The target is a bacterial SH3 domain-containing protein, and the binder is a nanobody.

Target sequence: MLKRPKNDRSTWSVNRGDKAMDKGRVKSDTGLNLRDKPNGHVIGVLRHNEEVELLDEVSFFRVRNRAGEIGYVHGDYLEQLPAGTGTSAAGTWSPHFEPVTYANARFVGEKIRVDRDFTPELDKIAGFAEQTDLQIWVTSSIRQLNNQVNGAIVKPAAKSCHHIGHAIDMNLLYRNELYNSKKLRKSHHPKLPGPLLDFIQLLRKDATLRWGGDFTTEDPVHIDDNLYNRDTVLYQAKLDNRVNRLNA
Starting nanobody, numbered straight along the chain: QVQLQESGGGLVQAGGSLRLSCTASGRTSGIFSMGWFRQAPGKEREFVATVLWFVDNPDYADSVKGRFTISRDNAKNTVYLQMNSLKPEDTAVYYCAALVLDADDPDDTERYWGQGTQVTVSS

The two are predicted to dock like this:
Amino acid sequence: MLKRPKNDRSTWSVNRGDKAMDKGRVKSDTGLNLRDKPNGHVIGVLRHNEEVELLDEVSFFRVRNRAGEIGYVHGDYLEQLPAGTGTSAAGTWSPHFEPVTYANARFVGEKIRVDRDFTPELDKIAGFAEQTDLQIWVTSSIRQLNNQVNGAIVKPAAKSCHHIGHAIDMNLLYRNELYNSKKLRKSHHPKLPGPLLDFIQLLRKDATLRWGGDFTTEDPVHIDDNLYNRDTVLYQAKLDNRVNRLNA
Amino acid sequence: QVQLQESGGGLVQAGGSLRLSCTASGRTSGIFSMGWFRQAPGKEREFVATVLWFVDNPDYADSVKGRFTISRDNAKNTVYLQMNSLKPEDTAVYYCAALVLDADDPDDTERYWGQGTQVTVSS
């Protein structure tokens, strides 16, 4: 596999002249009308727990949903989130499973297939690898779905971010030495070079990413974004979309 | 099992150059990476340079960046270390190393070492 171009992370902290985007979450169990102006015509409905970007406040919030649509919602039905919470990828989240090929200089080996909405998390993981002078060799990403009932593929009983392309299994490379599942186990950490421990700590500190070494059944090569817990509706929508496409 | 044979060491004046070679033989189909380490008297063995076998991905210790270049010839199972602008502190035994994927578990690896070649840099 050819060496990937290095992704420059000098702009990750975003221009300090910009405010962090405030976010809100729909409190109403029955949804919340999105209107074209305050007390205007309904142009859509937001779901319970749907997150929005808060733009202005005038008894109605002017908001942008995941699809990039801008409208107004009544503020009494929003819970305003602390700055910097929620998802980091504004306006790009989709209820569809959309596999794309991903490449970055820090990912050596074969090109990676993930859901498009997971690519910002891969960029972040690449940034952590850049900070620690590591490279990443992905061994698994999108998991094949093979269970059938009456000739149709069905959703797996167990939840996994691999089912929707929001996870990778990986080995780490430091000075071209391979650090696999055996070597990344917590019991082996006293023997790991410092950069490997630093990379793991960056994963553990991240607001969105999960490192599988902290799972009840230790899986230290696994990284995901915990979508099935963070947004169960979106997880199921992407999984349903994927299963429908496989059965088409 | 893999055998590594180094060559190219010797005596050189500061500022000079040497080129080391290391040829792998035996079960070479599983080679994952090859590279060089060195050990000066009274010191622990230290990393110098390495390259992945299937991707052009050289990596260097900070102390040799810009002066040393690692390269490989996969057809000959050979890795080279071009050492320029040599300093007395580069004096050491240089060891070739290969990291080979285990035939029974390709996610596991085994490291092999050469016998070493002496590099001496005089002032």

Every structure and every binding result below is a computer prediction; nothing was measured.

### Step 1: R111Y

Binding of the nanobody after R111Y is predicted to be worse than that of the baseline, which here is the starting design. Arg111 sits in CDR3, where it forms a salt bridge with the target's Glu177. The model can't place the Tyr variant reliably, so there are no new contacts to read. A likely reason for the loss is charge: Tyr is neutral and cannot replace the salt bridge. The baseline keeps Arg111.

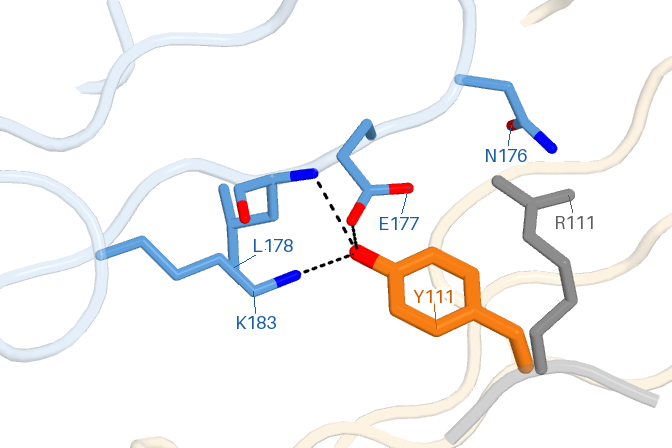
Close-up of R111Y, with the old side chain in gray, the new one in orange and target residues Asn176, Glu177, Leu178 and Lys183 in blue. The close-ups each come from a single predicted structure, whose polar contacts are dashed; the text counts only contacts that most of the models share.

### Step 2: S33Y, T50I, D107L and D108Y

Note on these four swaps together: predicted binding goes down, and by a lot. In the baseline, the side chain of Ser33 (CDR1) hydrogen-bonds to the backbone of the target's Asn176, and Thr50 (CDR2) rests against Arg175 and Asn176. In CDR3, Asp107 uses its own backbone to bond Asn180, while Asp108 forms a salt bridge with Lys182. The variant has no trustworthy pose. Losing the negative charge of Asp108 opposite a Lys probably hurts, but the four swaps can't be separated. None is kept.

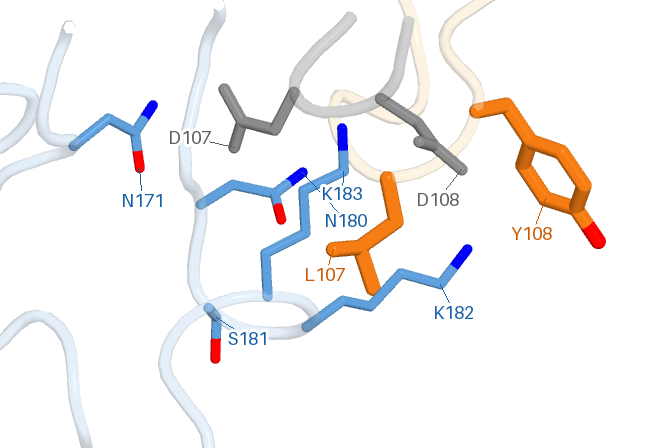
Close-up of D107L and D108Y, laid onto the earlier design's pose, near target residues Asn180, Ser181, Lys182 and Lys183.

### Step 3: T50Y, V51L, D56W and N57W

So, how does this CDR2 variant compare with the baseline? It is predicted to bind weaker. Thr50 lies against the target's Arg175 and Asn176. Asn57 does two jobs: its side chain bonds Gln135 and its backbone bonds Asn176. Val51 makes only marginal contact with Asn176, and Asp56 has no lasting contact. The variant's pose is too uncertain to interpret. Three of the swaps bring in large aromatic rings, which may simply be too bulky here, though no single one can be blamed. The baseline stays unchanged.

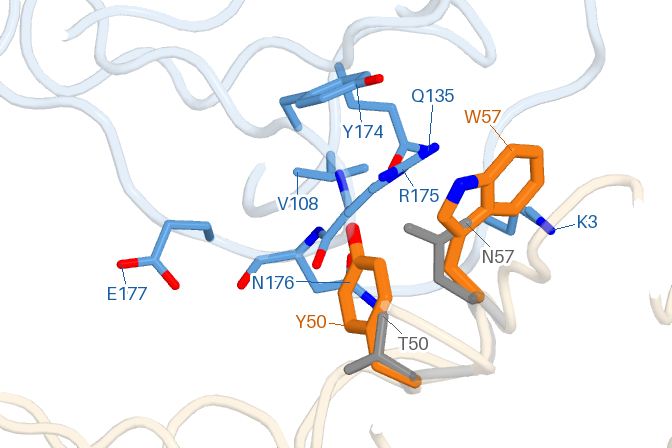
Close-up of T50Y and N57W, laid onto the earlier design's pose, near target residues Val108, Gln135, Arg175 and Asn176.

### Step 4: V55I

When introduced into this nanobody, V55I is predicted to improve binding to the target. Val55, in CDR2, has no steady contact in the baseline. Ile55 reaches the target's Trp137, and its slightly larger greasy side chain plausibly suits that aromatic surface. The whole pose also shifts: Phe32 gives up its own contact with Trp137, while Asp105 in CDR3 gains a salt bridge with Lys182. The swap is carried forward, so the baseline now has Ile55.

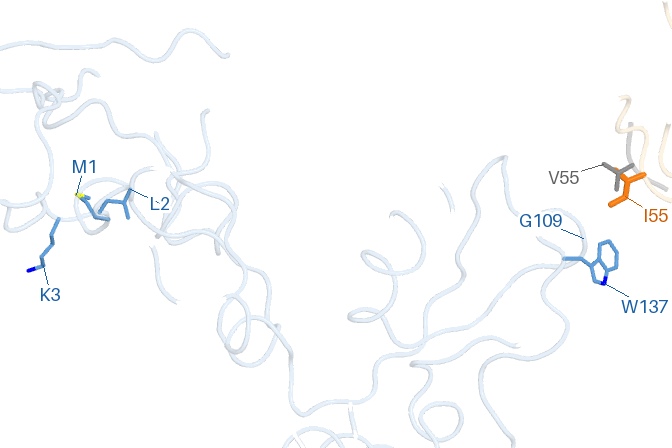
Close-up of V55I, with target residues Lys3, Gly109 and Trp137 among those drawn.

### Step 5: V51L and L99F

Consider V51L and L99F. Relative to the baseline, the predicted affinity of this nanobody for the target is raised, and by a large margin. Yet the swapped residues keep much the same contacts: position 51 (CDR2) still only grazes the target's Asn176, and position 99 (CDR3) still lies against Glu177. The changes are elsewhere. Ser33 now also touches Asn176, the side chain of Thr50 bonds the backbone of Arg175, and Asp108 forms a salt bridge with Lys183. Asp59 is no longer close to the target's Asp133, which probably relieves a repulsion between like charges. The two swaps can't be credited separately. Both join the baseline.

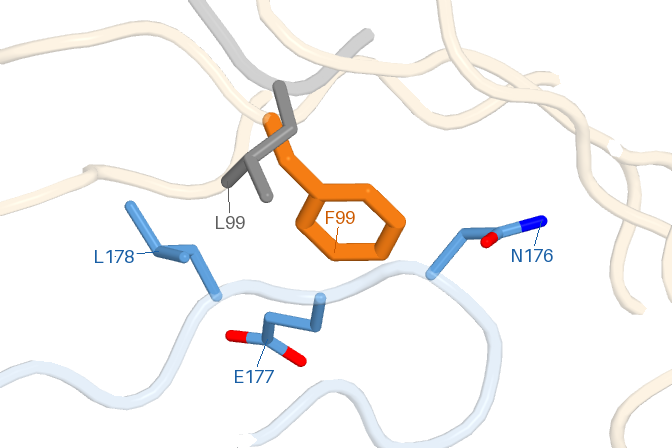
Close-up of L99F, with target residues Asn176, Glu177 and Leu178.

### Step 6: N57W and R111L

Binding of the nanobody after N57W and R111L is predicted to be far worse than that of the baseline. The side chain of Asn57 now bonds both Gln135 and Asn176 on the target. Trp57 loses those bonds and instead lies against Val108 and Gln135, though its backbone still bonds Asn176. Leu111 has no steady contact, so the salt bridge to Glu177 is gone. New contacts from Phe32 and Phe54 to Trp137, and from Thr109 to Lys183, don't make up for this. The likely reason is lost polar and charged pairing, in shares that can't be told apart. Neither swap is kept.

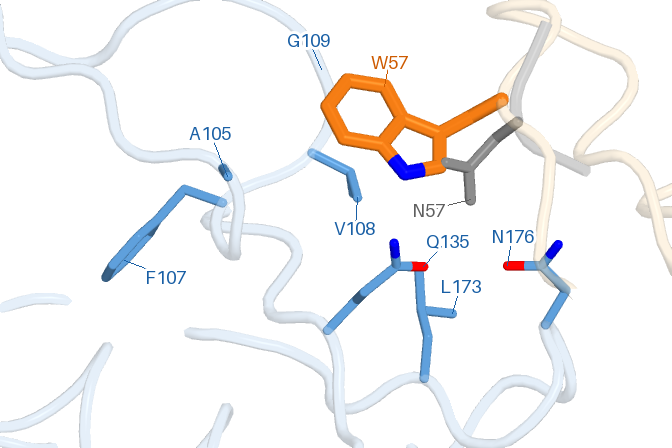
Close-up of N57W, with target residues Val108, Gln135, Leu173 and Asn176 among those drawn.

### Step 7: T50L, L52V, N57V and L101F

Note on this foursome: predicted binding goes down sharply. In the baseline, the side chain of Thr50 bonds the target's Asn176 and the backbone of Arg175; Leu50 keeps only the bond from its own backbone to Asn176, plus some packing there. Leu52 touches Trp137, Leu173 and Asn176, but the smaller Val52 reaches only Asn176. Val57 loses the side-chain bonds to Gln135 and Asn176. Phe101 does gain contact with Leu178, but the pose shifts and Asp59 returns to the neighborhood of Asp133. Replacing polar side chains with greasy ones is a plausible cause, though the swaps came together. The baseline is unchanged.

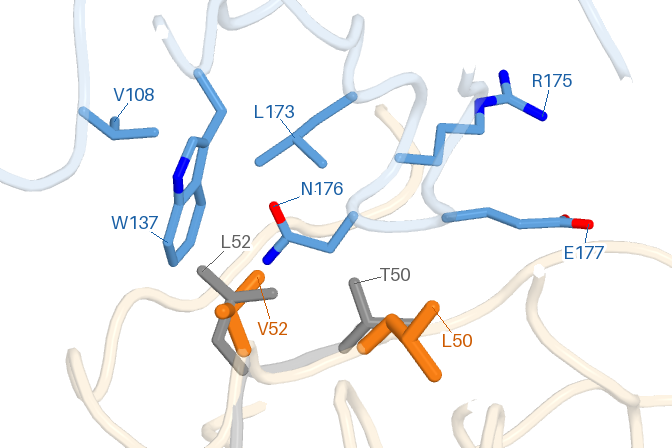
Close-up of T50L and L52V, with target residues Trp137, Leu173, Arg175 and Asn176 among those drawn.

### Step 8: F32V and R111K

So, the variant with F32V and R111K versus the baseline: they are predicted to bind about the same. Phe32, in CDR1, covers the target's Leu173 and Leu178; the smaller Val32 keeps only Leu178. Lys111 still pairs with Glu177, as expected from a side chain with the same positive charge. Nearby, Pro106 gains a backbone bond to Asn180 as Asp107 loses its own. With no clear gain, neither swap is carried forward.

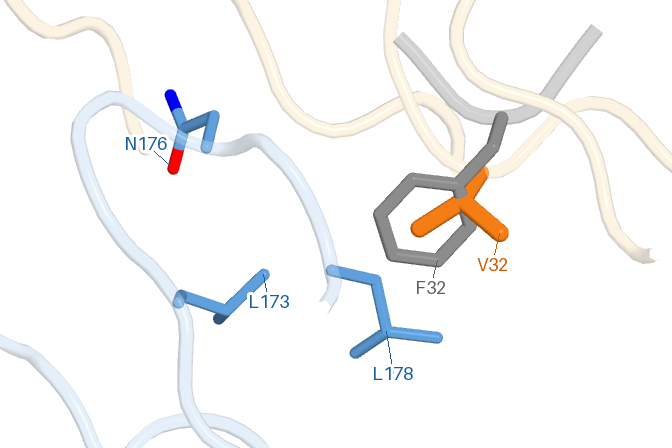
Close-up of F32V, with target residues Leu173, Asn176 and Leu178.

### Step 9: P58Y, D102P, D107G and E110Y

When introduced into this nanobody, P58Y, D102P, D107G and E110Y together are predicted to improve binding to the target. Position 58 (CDR2) makes only slight contact with Asn176 before and after, and positions 102 and 110 (CDR3) have no steady contact either way. Position 107 does change: the backbone of Asp107 bonds Asn180, whereas that of Gly107 bonds Ser181 and Lys182. Having no side chain may let Gly sit closer to the target. Phe32 also regains Trp137, Asp59 meets Arg175, and Leu101 meets Leu178, while Thr109 leaves Leu178. The contacts point to position 107 without proving its share. All four swaps enter the baseline.

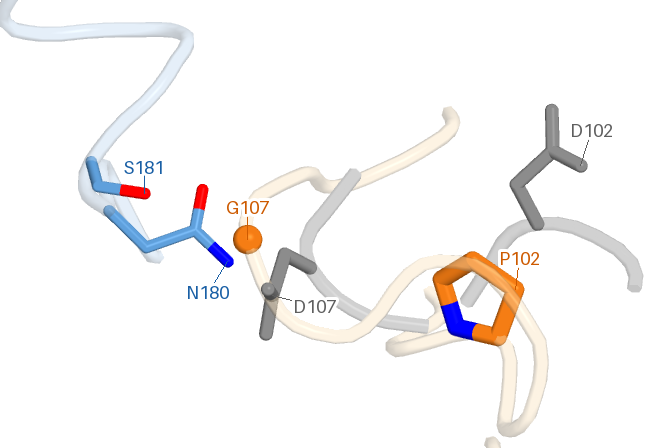
Close-up of D102P and D107G, with target residues Asn180 and Ser181.

### Step 10: D105Q

Consider D105Q. Relative to the baseline, the predicted affinity of this nanobody for the target is neither clearly raised nor lowered. Asp105 forms a salt bridge with the target's Lys182, and neutral Gln105 has no steady contact. Asp108, however, now pairs with Lys182, which probably offsets the lost charge. The backbone bonds of Pro106 and Gly107 also rearrange. The baseline keeps Asp105.

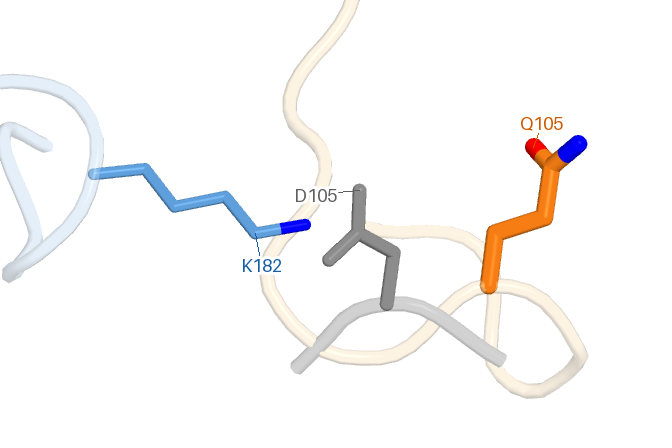
Close-up of D105Q, with target residue Lys182.

### Step 11: L52M and D105T

Binding of the nanobody after L52M and D105T is predicted to be worse than that of the baseline. Leu52 nestles against the target's Leu173 and Asn176; Met52 trades Leu173 for Trp137, and Phe32 loses Trp137. Thr105 gives up the salt bridge to Lys182, and Asp108 again takes it over. Since D105Q gives up the same salt bridge at no clear cost, the change at position 52 is the likelier culprit, though Thr is not Gln. The baseline stays as it is.

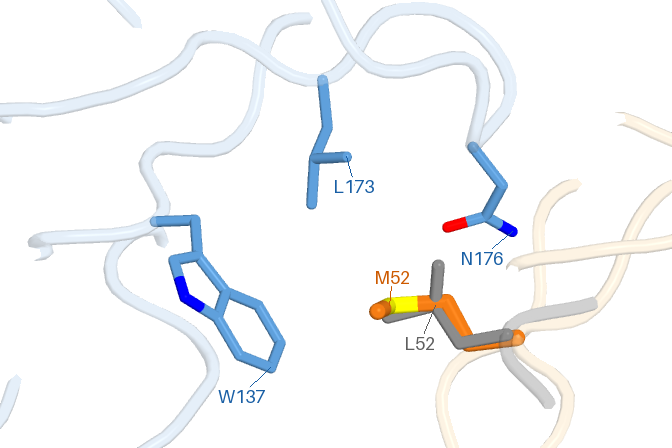
Close-up of L52M, with target residues Trp137, Leu173 and Asn176.

### Step 12: N57E and D105R

Note on N57E with D105R: predicted binding goes down by a large margin. In the baseline, the side chain of Asn57 bonds Gln135 and Asn176 on the target, and Asp105 pairs with Lys182. The variant's pose is too uncertain to show what replaces them. Arg105 would put a positive charge where the target already has one, so repulsion is a reasonable guess, but Glu57 may matter as much. Neither swap is kept.

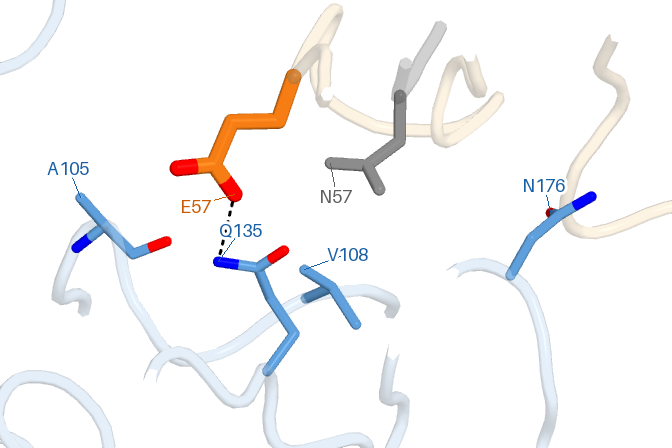
Close-up of N57E, with target residues Val108, Gln135 and Asn176 among those drawn.

### Step 13: F99L and R111K

So, the variant with F99L and R111K versus the baseline: it is predicted to bind much weaker. Leu99 still lies against the target's Glu177, as Phe99 does. Arg111 pairs with Glu177 and also bonds Tyr179, but Lys111 holds neither. The pose shifts, Leu52 leaves Leu173, and Asp59 drifts back toward Asp133. The lost salt bridge probably contributes. In step 8, though, R111K keeps that bridge, so its effect seems to depend on its surroundings. The baseline is unchanged.

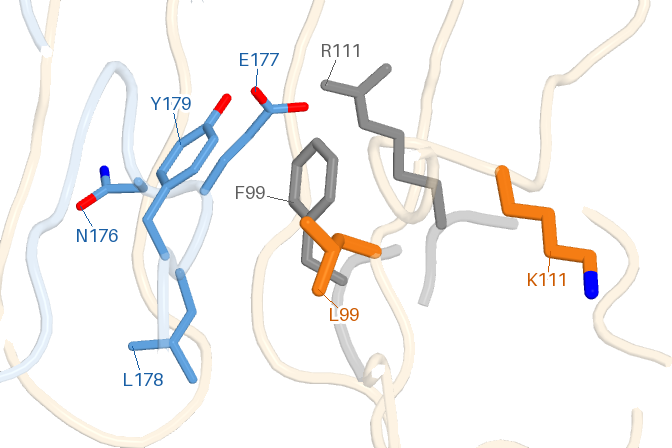
Close-up of F99L and R111K, with target residues Asn176, Glu177, Leu178 and Tyr179.

### Step 14: F32Y, S33R, D59N and L101F

When introduced into this nanobody, these four swaps are predicted to impair binding to the target severely. In the baseline, Phe32 covers Trp137, Leu173 and Leu178; the side chain of Ser33 bonds the backbone of Asn176; Asp59 rests on Arg175; and Leu101 touches Leu178. No dependable pose emerges for the variant. Arg33 is far larger than Ser and may not fit in so close a spot, but the blame can't be divided. None of the four is kept.

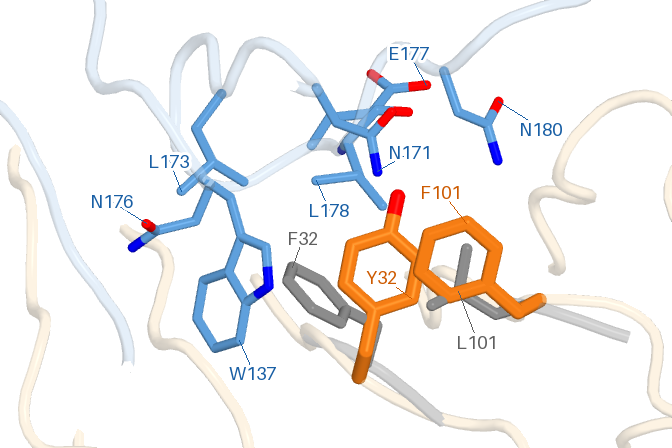
Close-up of F32Y and L101F, laid onto the earlier design's pose, near target residues Trp137, Leu173 and Leu178.

### Step 15: L52I and N57D

Consider L52I and N57D. Relative to the baseline, the predicted affinity of this nanobody for the target is greatly lowered. Leu52 sits against Leu173 and Asn176, and the side chain of Asn57 bonds Gln135 and Asn176. Both swaps are close in size to the originals, yet the pose can no longer be trusted. Asp57 adds a negative charge where a neutral side chain worked, which may be the problem; the contacts can't confirm it. Neither swap is kept.

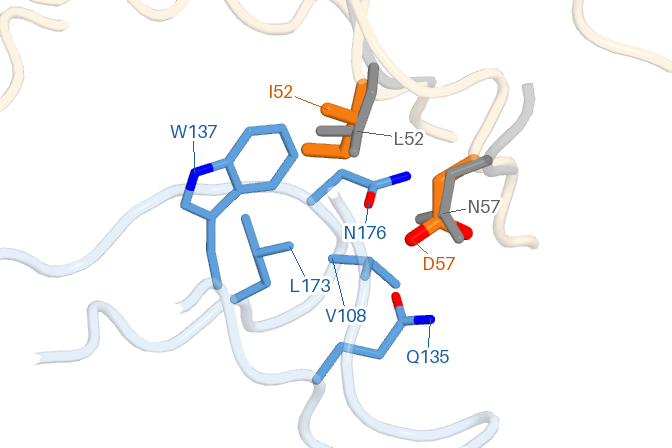
Close-up of L52I and N57D, laid onto the earlier design's pose, near target residues Gln135, Trp137, Leu173 and Asn176.

### What this target wants from a binder

The best design is the baseline set at step 9. It carries V55I, V51L, L99F, P58Y, D102P, D107G and E110Y, and is predicted to bind far better than the starting nanobody.

Final nanobody: QVQLQESGGGLVQAGGSLRLSCTASGRTSGIFSMGWFRQAPGKEREFVATLLWFIDNYDYADSVKGRFTISRDNAKNTVYLQMNSLKPEDTAVYYCAAFVLPADDPGDTYRYWGQGTQVTVSS

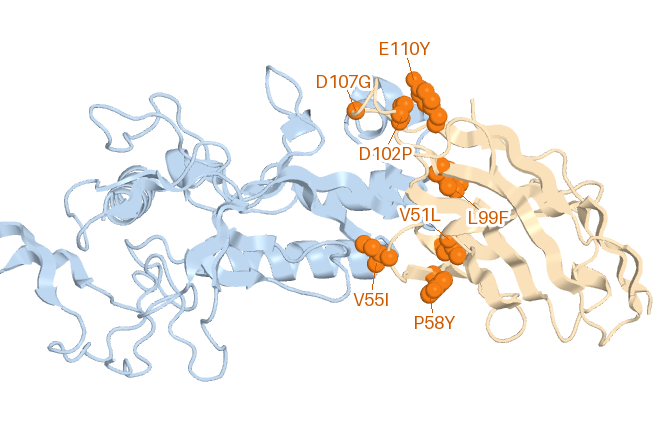
The whole final complex, with the target in pale blue, the nanobody in pale orange and the side chains that differ from the start as orange spheres.

The predictions favor a greasy patch facing the target's Trp137, Leu173 and Leu178, built from Phe32, Leu52, Ile55 and Leu101. Leu52 looks hard to replace: Val, Met and Ile all come with losses, though always beside other swaps. Phe32 seems more forgiving, since Val is tolerated in one pairing.

Beside that patch, the target's Arg175, Asn176 and Gln135 call for small or medium polar side chains. Ser33, Thr50 and Asn57 fill this role, and every variant replacing any of them is predicted to do worse. At position 57 that covers aromatic, greasy and acidic side chains, again never tested alone.

In CDR3, charge should complement the target. A positive residue at 111 suits Glu177: Tyr alone costs binding, and Arg appears safer than Lys. Acidic residues suit Lys182 and Lys183, but position 105 can be neutral while Asp108 covers for it. Gly107 fits a stretch held by backbone bonds.

What to avoid, on these predictions, is bulk or new charge at positions 33 and 57, and positive charge facing the two Lys residues.